Varying a minibinder against a bacterial glutaredoxin domain-containing protein

The target is a bacterial glutaredoxin domain-containing protein: MMKAIRWILGKIILAVDAITAPTPMARSVEAQQKLDEATAKLKLYQYHACPFCVKVRREIRRLNLNIELIDAKEPAAEKRLMENGGKRQVPCLYIINPDNSTTWLYESDAIIIFLQTLAKESV

The starting minibinder is: SPVNFDYERFLELMEEDPADGLGYMAVFFAADLFFDLGGTPEQFEGFADMMESLFVSLTNEKLDGEDAAEAQKWFREALEELKRQLAQ

Folding the sequences together gives this model.
Amino acid sequence: MMKAIRWILGKIILAVDAITAPTPMARSVEAQQKLDEATAKLKLYQYHACPFCVKVRREIRRLNLNIELIDAKEPAAEKRLMENGGKRQVPCLYIINPDNSTTWLYESDAIIIFLQTLAKESV
Amino acid sequence: SPVNFDYERFLELMEEDPADGLGYMAVFFAADLFFDLGGTPEQFEGFADMMESLFVSLTNEKLDGEDAAEAQKWFREALEELKRQLAQ
């Protein structure tokens, strides 16, 4: 019963997301290339039907970002998230900083602000 | 967003029946996505009808009739709460 209900609600969330998907930003080829270089340093740990993960993926689409998505249900990914990030929570943005240090940024609102700032400053 | 997710209401529903709580959360998150795209309260009635139709179809397929009817009742109640907020 509960597994069926969770599955159904996930399908509704994904259907709504698909129907209401934001239009991606357009940029010059040069601006997009610079942004792609910056976002190559990012990986988003997420679940497909998680509402907060959907919110982050929608902003990625709106900002027209190319970011690797990691399925945090995969055992190796779950282990990396727990051991390196410190908690088994999604969404989490993995960031390789310019000084090669790493940041594990939790909370969908914080991730969205980071991505918006990155998109603005990398132009 | 013109809709307000009531966290205390969500917790009460989760304690009574987790399916009711999850349905409440899903309905409000879906509405939040609709308005985030620039949807209007005027357009919401058709959107809500679409969500209800999809939920009814999937629950009829995956659950027996008594369980399906119960799930559909609380999903509809969550949609009605949302509609009441928008009417204000």

Every structure and binding outcome here is predicted by computer, and none is measured.

The first candidate makes three mutations in the starting design, our initial parent. Binder Leu33, on helix 2, touches target Val16 and Arg58. On binder helix 3, Leu54 meets target Ile12, and Lys62 meets target Trp7 and Ile8. What would you expect L33T/L54W/K62M to do to binding, if anything?

Prediction: Probably weaken it. No reliable bound structure emerges, so there are no new contacts to inspect and no way to single out one mutation. The parent stays, as it does unless a candidate outranks it.

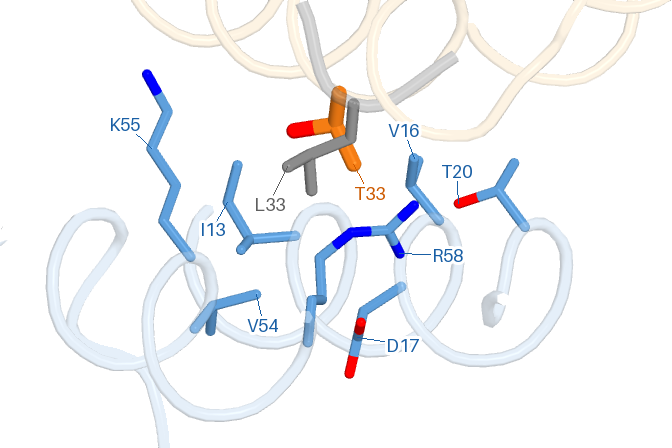
L33T is laid onto the parent's pose near target Val16, Asp17 and Arg58, with the old side chain gray, the new one orange and target residues blue. Dashes in these pictures mark polar contacts in a single prediction; the text goes by what most predictions agree on, which may be fewer bonds.

The next candidate changes only binder Leu33, trading the leucine beside target Val16 and Arg58 for an aromatic ring. Would L33Y be a step backward?

Prediction: Yes, modelled binding worsens. Again the binder cannot be placed with confidence. Tyrosine may be too bulky or too polar for this spot, though no contacts are available to check that idea.

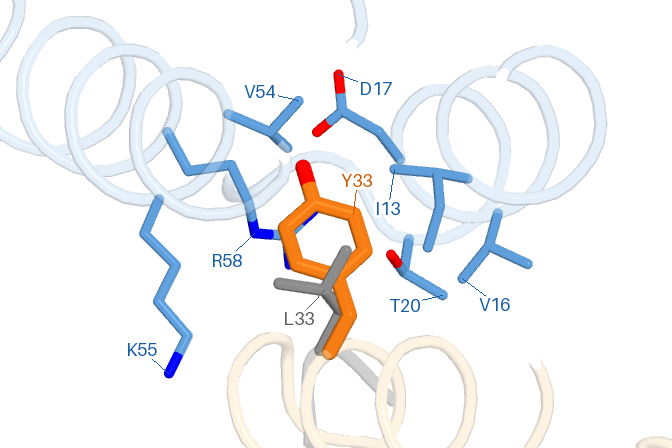
L33Y is overlaid on the parent's pose near target Val16, Asp17 and Arg58.

On helix 3, binder Leu58 rests against target Ile8. Isoleucine is the same size but branches closer to the backbone. Will the target be bound less tightly after L58I?

Prediction: Yes, a looser hold is expected. The modelled complex is too uncertain to show why, but with size and greasiness nearly unchanged, side-chain shape is a plausible cause.

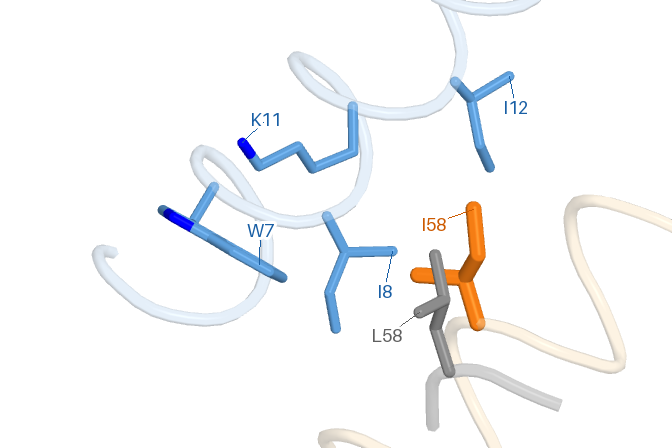
L58I is shown with target Trp7, Ile8, Lys11 and Ile12.

At opposite ends of binder helix 2, Pro18 touches target Met2 and Leu37 touches target Thr20. Binder Leu82, on helix 4, has no lasting contact with the target. How do you think P18E/L37A/L82V affects binding?

Prediction: It probably strengthens it greatly, and this candidate becomes the parent. Binder Glu18 only grazes target Met2, Ala37 still meets target Thr20, and Val82 stays out of the interface. The gains appear elsewhere: binder Tyr7 and Phe10 reach target Phe52, and binder Asp17 forms a salt bridge with target Arg6. The binder may be settling into a better position, but the credit cannot be assigned to any one mutation.

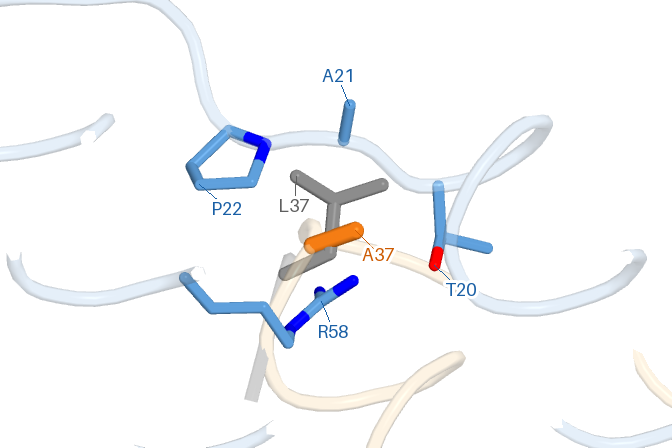
L37A is shown with target Thr20, Ala21, Pro22 and Arg58.

Binder Asp17 makes that salt bridge from a loop, while its neighbor Glu16, on helix 1, has no stable target partner. Binder Phe29, on helix 2, lies against target Ile13, Pro51, Val54 and Lys55. Would E16Q/D17V/F29Y set the binder back?

Prediction: Yes, computed binding worsens sharply. Binder Gln16 remains unengaged, and Val17 touches target Met2 and Arg6 but has no charge to offer. Binder Tyr29 hydrogen bonds to the backbone of target Pro51 while losing target Lys55. Binder Leu22 also leaves target Arg6, and binder Asp36 loses its salt bridge to target Arg58. These losses likely outweigh the new hydrogen bond.

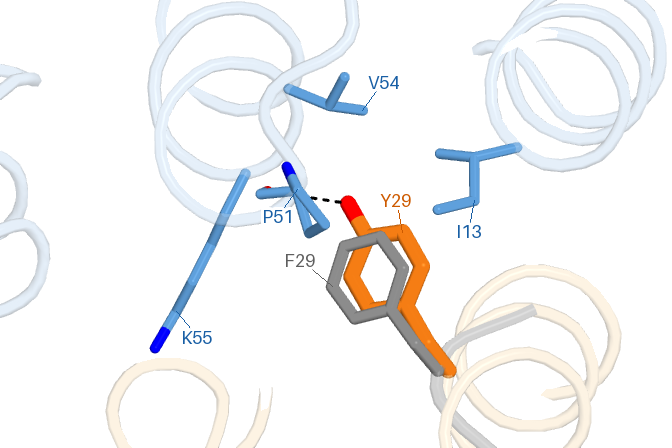
F29Y is shown with target Ile13, Pro51, Val54 and Lys55.

Binder Ala26, in the middle of helix 2, touches target Leu9 in the current parent. Will A26V loosen the hold on the target?

Prediction: No, the hold is expected to tighten, and A26V is carried forward. Binder Val26 keeps target Leu9 and also reaches target Ile13, although binder Leu63 slips off target Met1. Valine's extra methyl groups probably fill space along the greasy face of the target helix that alanine leaves open.

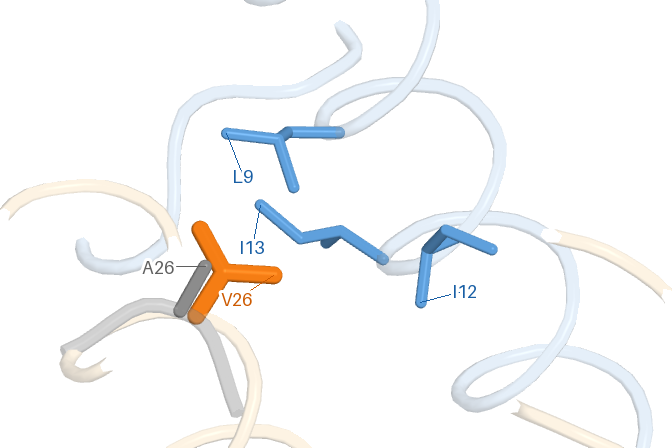
A26V is shown with target Leu9, Ile12 and Ile13.

From helix 3, binder Phe55 presses on the same face at target Ile8, Leu9 and Ile12. What, if anything, would the larger ring of F55W do to binding?

Prediction: Probably weaken it severely. Binder Trp55 touches the same target residues, but binder Phe29 loses target Lys55 and binder Met51 loses target Val16. This suggests that the site is already full, and that extra bulk disturbs the fit farther along.

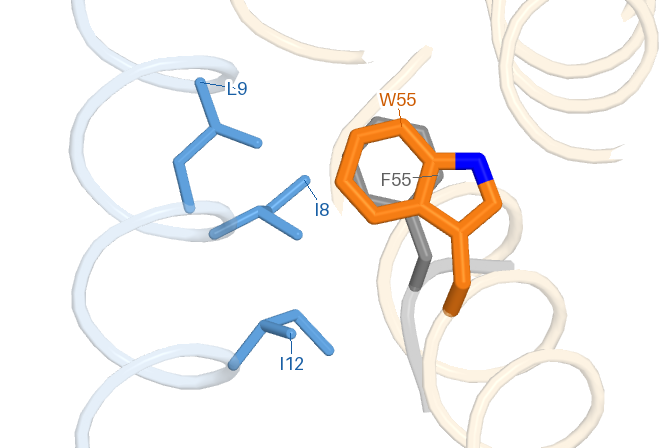
F55W is shown with target Ile8, Leu9 and Ile12.

Binder Gly23, on helix 2, has no side chain and only brushes target Leu9. Would G23I be a move in the wrong direction?

Prediction: No, it is a predicted step forward, and it gives us a new parent. Binder Ile23 sits against target Leu9, plausibly filling a gap, and replacing glycine may also steady the helix. Binder Glu18 now touches target Met2 and forms a salt bridge with target Arg6, while binder Leu63 regains target Met1. In exchange, binder Tyr7, Phe10 and Leu22 lose target Phe52, Pro51 and Leu9, respectively.

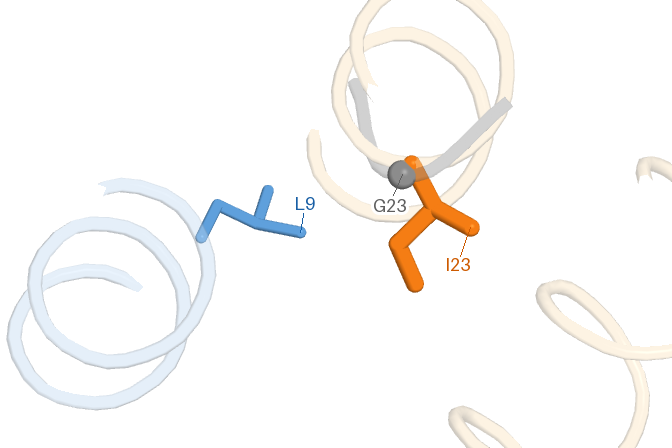
G23I is shown with target Leu9.

Along binder helix 2, Val26 now touches target Leu9, Ile12 and Ile13. Binder Phe29 covers target Ile13, Pro51, Val54 and Lys55, and binder Leu33 meets target Val16, Asp17 and Arg58. Will the target be held less firmly after V26M/F29M/L33Q?

Prediction: Yes, less firmly in the model. Binder Met26 loses target Ile13, and binder Met29 shifts to target Pro51, Phe52 and Lys55. Binder Gln33 keeps leucine's partners, adds target Ile13 and hydrogen bonds to the backbone of target Asp17. Farther off, binder Ala19 and Met50 lose target Ile5 and Ile19, respectively. The more flexible side chains may fit less snugly, though their effects cannot be separated.

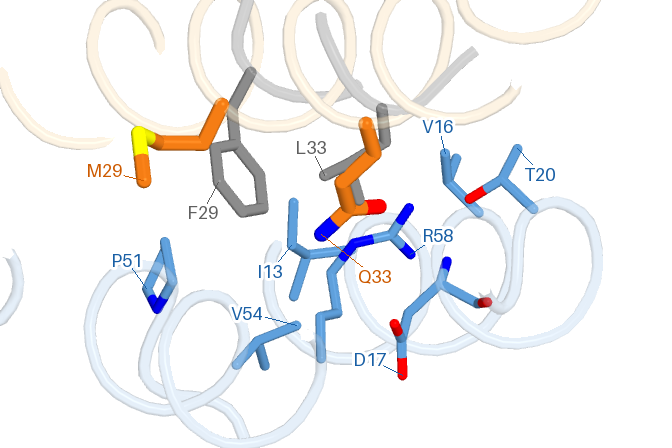
L33Q and F29M are shown with target Ile13, Val16, Asp17, Pro51 and Arg58.

Early in binder helix 2, Ala19 touches target Ile5 and Leu22 lies along target Arg6. On helix 3, binder Phe47 meets target Val16. What effect on binding would you expect from A19I/L22Q/F47V?

Prediction: Probably a weakening. Binder Ile19 adds target Met2 and binder Gln22 hydrogen bonds to target Arg6, but binder Val47 hardly reaches target Val16 and Ile19. Binder Glu18 loses both target Met2 and its salt bridge to target Arg6. The lost charge pair and thinner packing may cost more than binder Tyr7 and Phe10 recover around target Phe52.

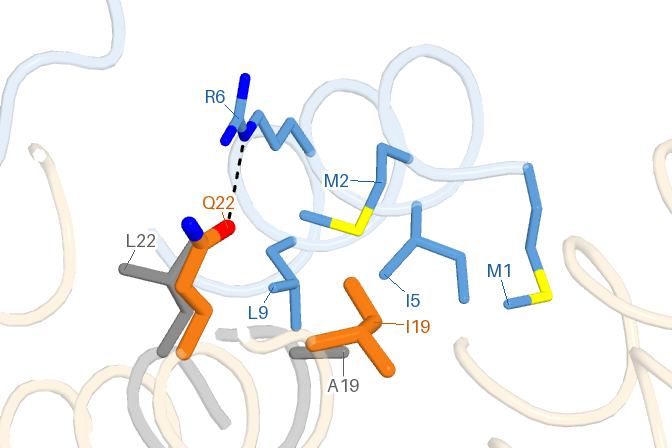
A19I and L22Q are shown with target Met2, Ile5 and Arg6.

Binder Val3 sits in a loop near the start of the chain and makes no consistent contact with the target. Would V3I be a step backward?

Prediction: No, more like standing still in computed binding. Binder Ile3 finds no regular partner either, which is probably why the added carbon matters so little. The parent keeps valine.

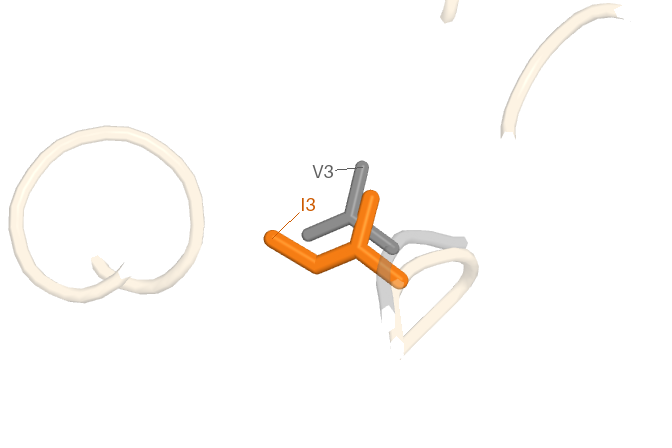
V3I is shown with no target residue near enough to draw.

This candidate adds a hydroxyl group to binder Phe47, the helix 3 ring that touches target Val16. Will the target be bound less tightly after F47Y?

Prediction: No, about equally tightly in the model. Binder Tyr47 keeps target Val16 and extends to target Thr20. The ring common to both residues likely does the useful work, and the mutation is not kept.

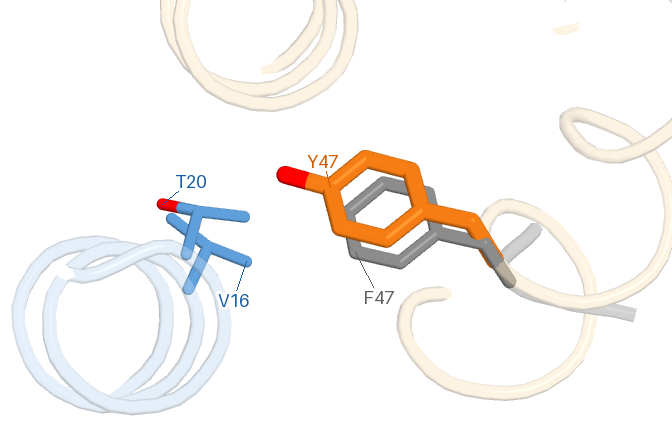
F47Y is shown with target Val16 and Thr20.

On helix 2, binder Glu18 touches target Met2 and pairs with target Arg6, while binder Asp36 pairs with target Arg58. Binder Met51, on helix 3, touches target Val16. What would E18D/D36K/M51Y do to the strength of binding?

Prediction: Probably reduce it a great deal. The shorter binder Asp18 only skims target Met2, and binder Lys36 has no steady partner, so both salt bridges vanish. Binder Tyr51 still meets target Val16, but binder Phe29 and Leu33 lose target Lys55 and Asp17, respectively. Shortening one acid and making the other positive near an arginine is a likely cause, although tyrosine's bulk could contribute.

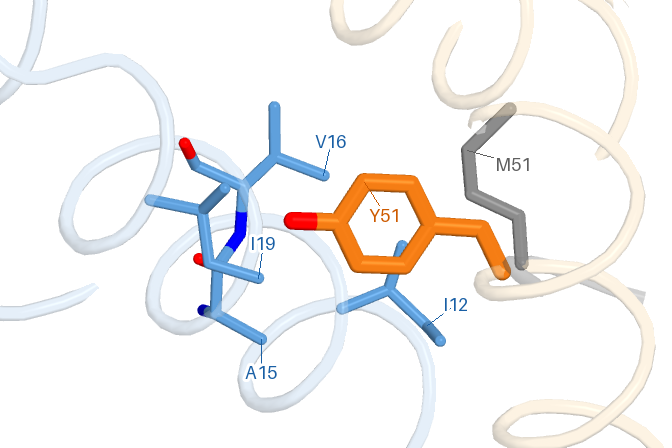
M51Y is shown with target Ile12, Ala15, Val16 and Ile19.

Binder Asp67, on helix 4, touches Met1 at the very start of the target. Glutamate carries the same charge on a longer arm. Would D67E set the binder back?

Prediction: No, expected binding stays about where it is. Binder Glu67 still touches target Met1, suggesting that this peripheral contact does not need an exact length. The parent is unchanged.

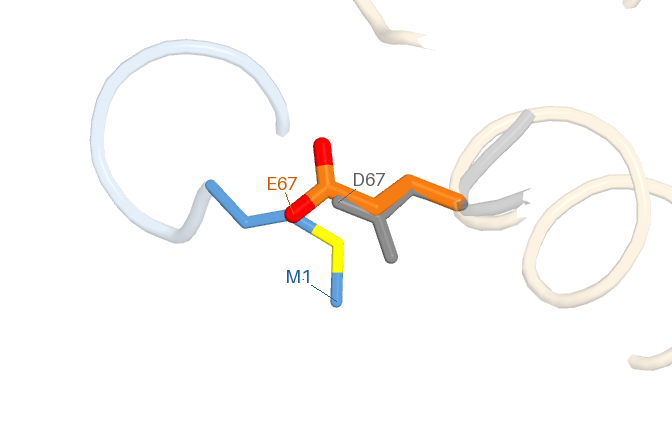
D67E is shown with target Met1.

Along binder helix 3, Phe47, Leu54 and Thr59 touch target Val16, Ile12 and Ile8, respectively. Will F47L/L54M/T59S loosen the grip on the target?

Prediction: No, the modelled grip is much the same. Binder Leu47 keeps target Val16, binder Met54 spreads across target Lys11, Ile12 and Ala15, and binder Ser59 nearly loses target Ile8. Among other shifts, binder Met51 and Phe75 gain target Ile12, while binder Asp36 loses its salt bridge to target Arg58. Gains and losses may cancel, and the parent stays.

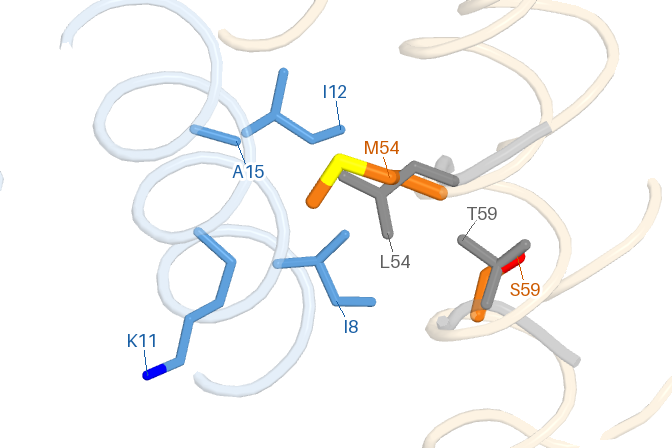
L54M and T59S are shown with target Ile8, Lys11, Ile12 and Ala15.

Binder Ala30 is a small helix 2 residue facing target Val16. What would you expect A30L to do to binding?

Prediction: Probably little or nothing. Binder Leu30 reaches target Ile12 and Ile13 as well as Val16, and some contacts form elsewhere. However, binder Ala19, Phe29 and Met50 lose target Ile5, Lys55 and Ile19, respectively. The added bulk seems to redistribute the packing without improving it, so alanine remains.

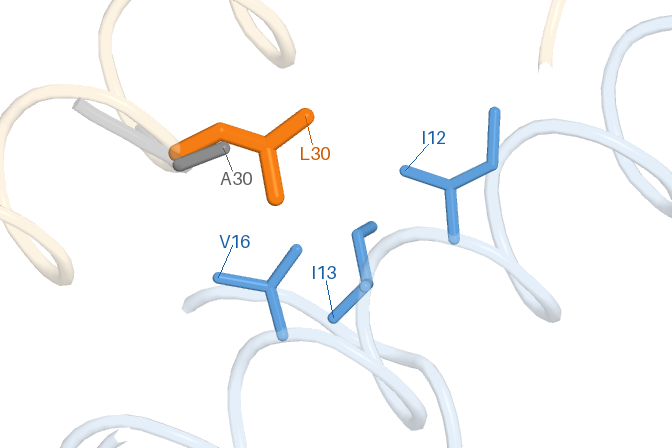
A30L is shown with target Ile12, Ile13 and Val16.

Back on helix 4, this candidate swaps binder Asp67, beside target Met1, for an uncharged, greasy residue. Would D67L be a step backward?

Prediction: No, computed binding roughly holds its ground. Binder Leu67 touches target Met1, while binder Leu63 lets go of it. Aspartate, glutamate and leucine all fare alike here, so charge appears unimportant at this position. The mutation is not carried forward.

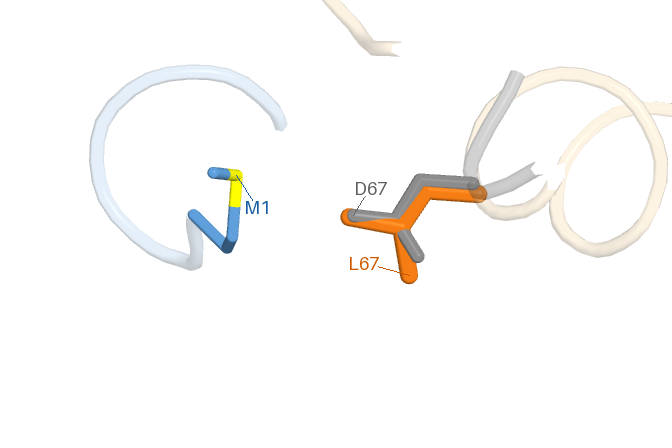
D67L is shown with target Met1.

The best design overall carries P18E/G23I/A26V/L37A/L82V. It has a confidently modelled interface and is predicted to bind far better than the start.

Its sequence is: SPVNFDYERFLELMEEDEADGLIYMVVFFAADLFFDAGGTPEQFEGFADMMESLFVSLTNEKLDGEDAAEAQKWFREALEEVKRQLAQ

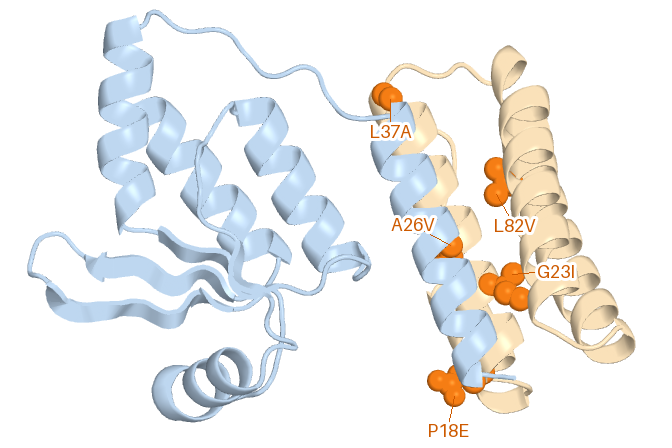
The final complex has the target in pale blue and the binder in pale orange, with side chains that differ from the start as orange spheres.

The predictions favor a binder that covers the target's greasy helical stripe of Ile5, Ile8, Leu9, Ile12, Ile13 and Val16 with closely fitted nonpolar side chains from helices 2 and 3. The clearest individual gains come from enlarging tiny binder residues near target Leu9, giving Ile23 and Val26. Where the fit already seems snug, binder Phe55 is preferred to tryptophan, Leu58 to isoleucine and Leu33 to tyrosine. Binder Phe29, which spans target Ile13 and the patch around target Pro51, also looks worth keeping, though its replacements come only alongside other mutations.

Beside that stripe, the predictions lean toward acidic binder residues facing target arginines, with Glu18 at Arg6 and Asp36 at Arg58. That evidence also comes from combined mutations, and one candidate loses the Arg58 pairing at no net cost. Binder positions 3, 30 and 67 tolerate the substitutions tried, as position 47 tolerates tyrosine. The changes to avoid, on these predictions, are larger rings at well-filled sites, altered branching at binder Leu58 and, more tentatively, removing or reversing the negative charges that face the target's arginines.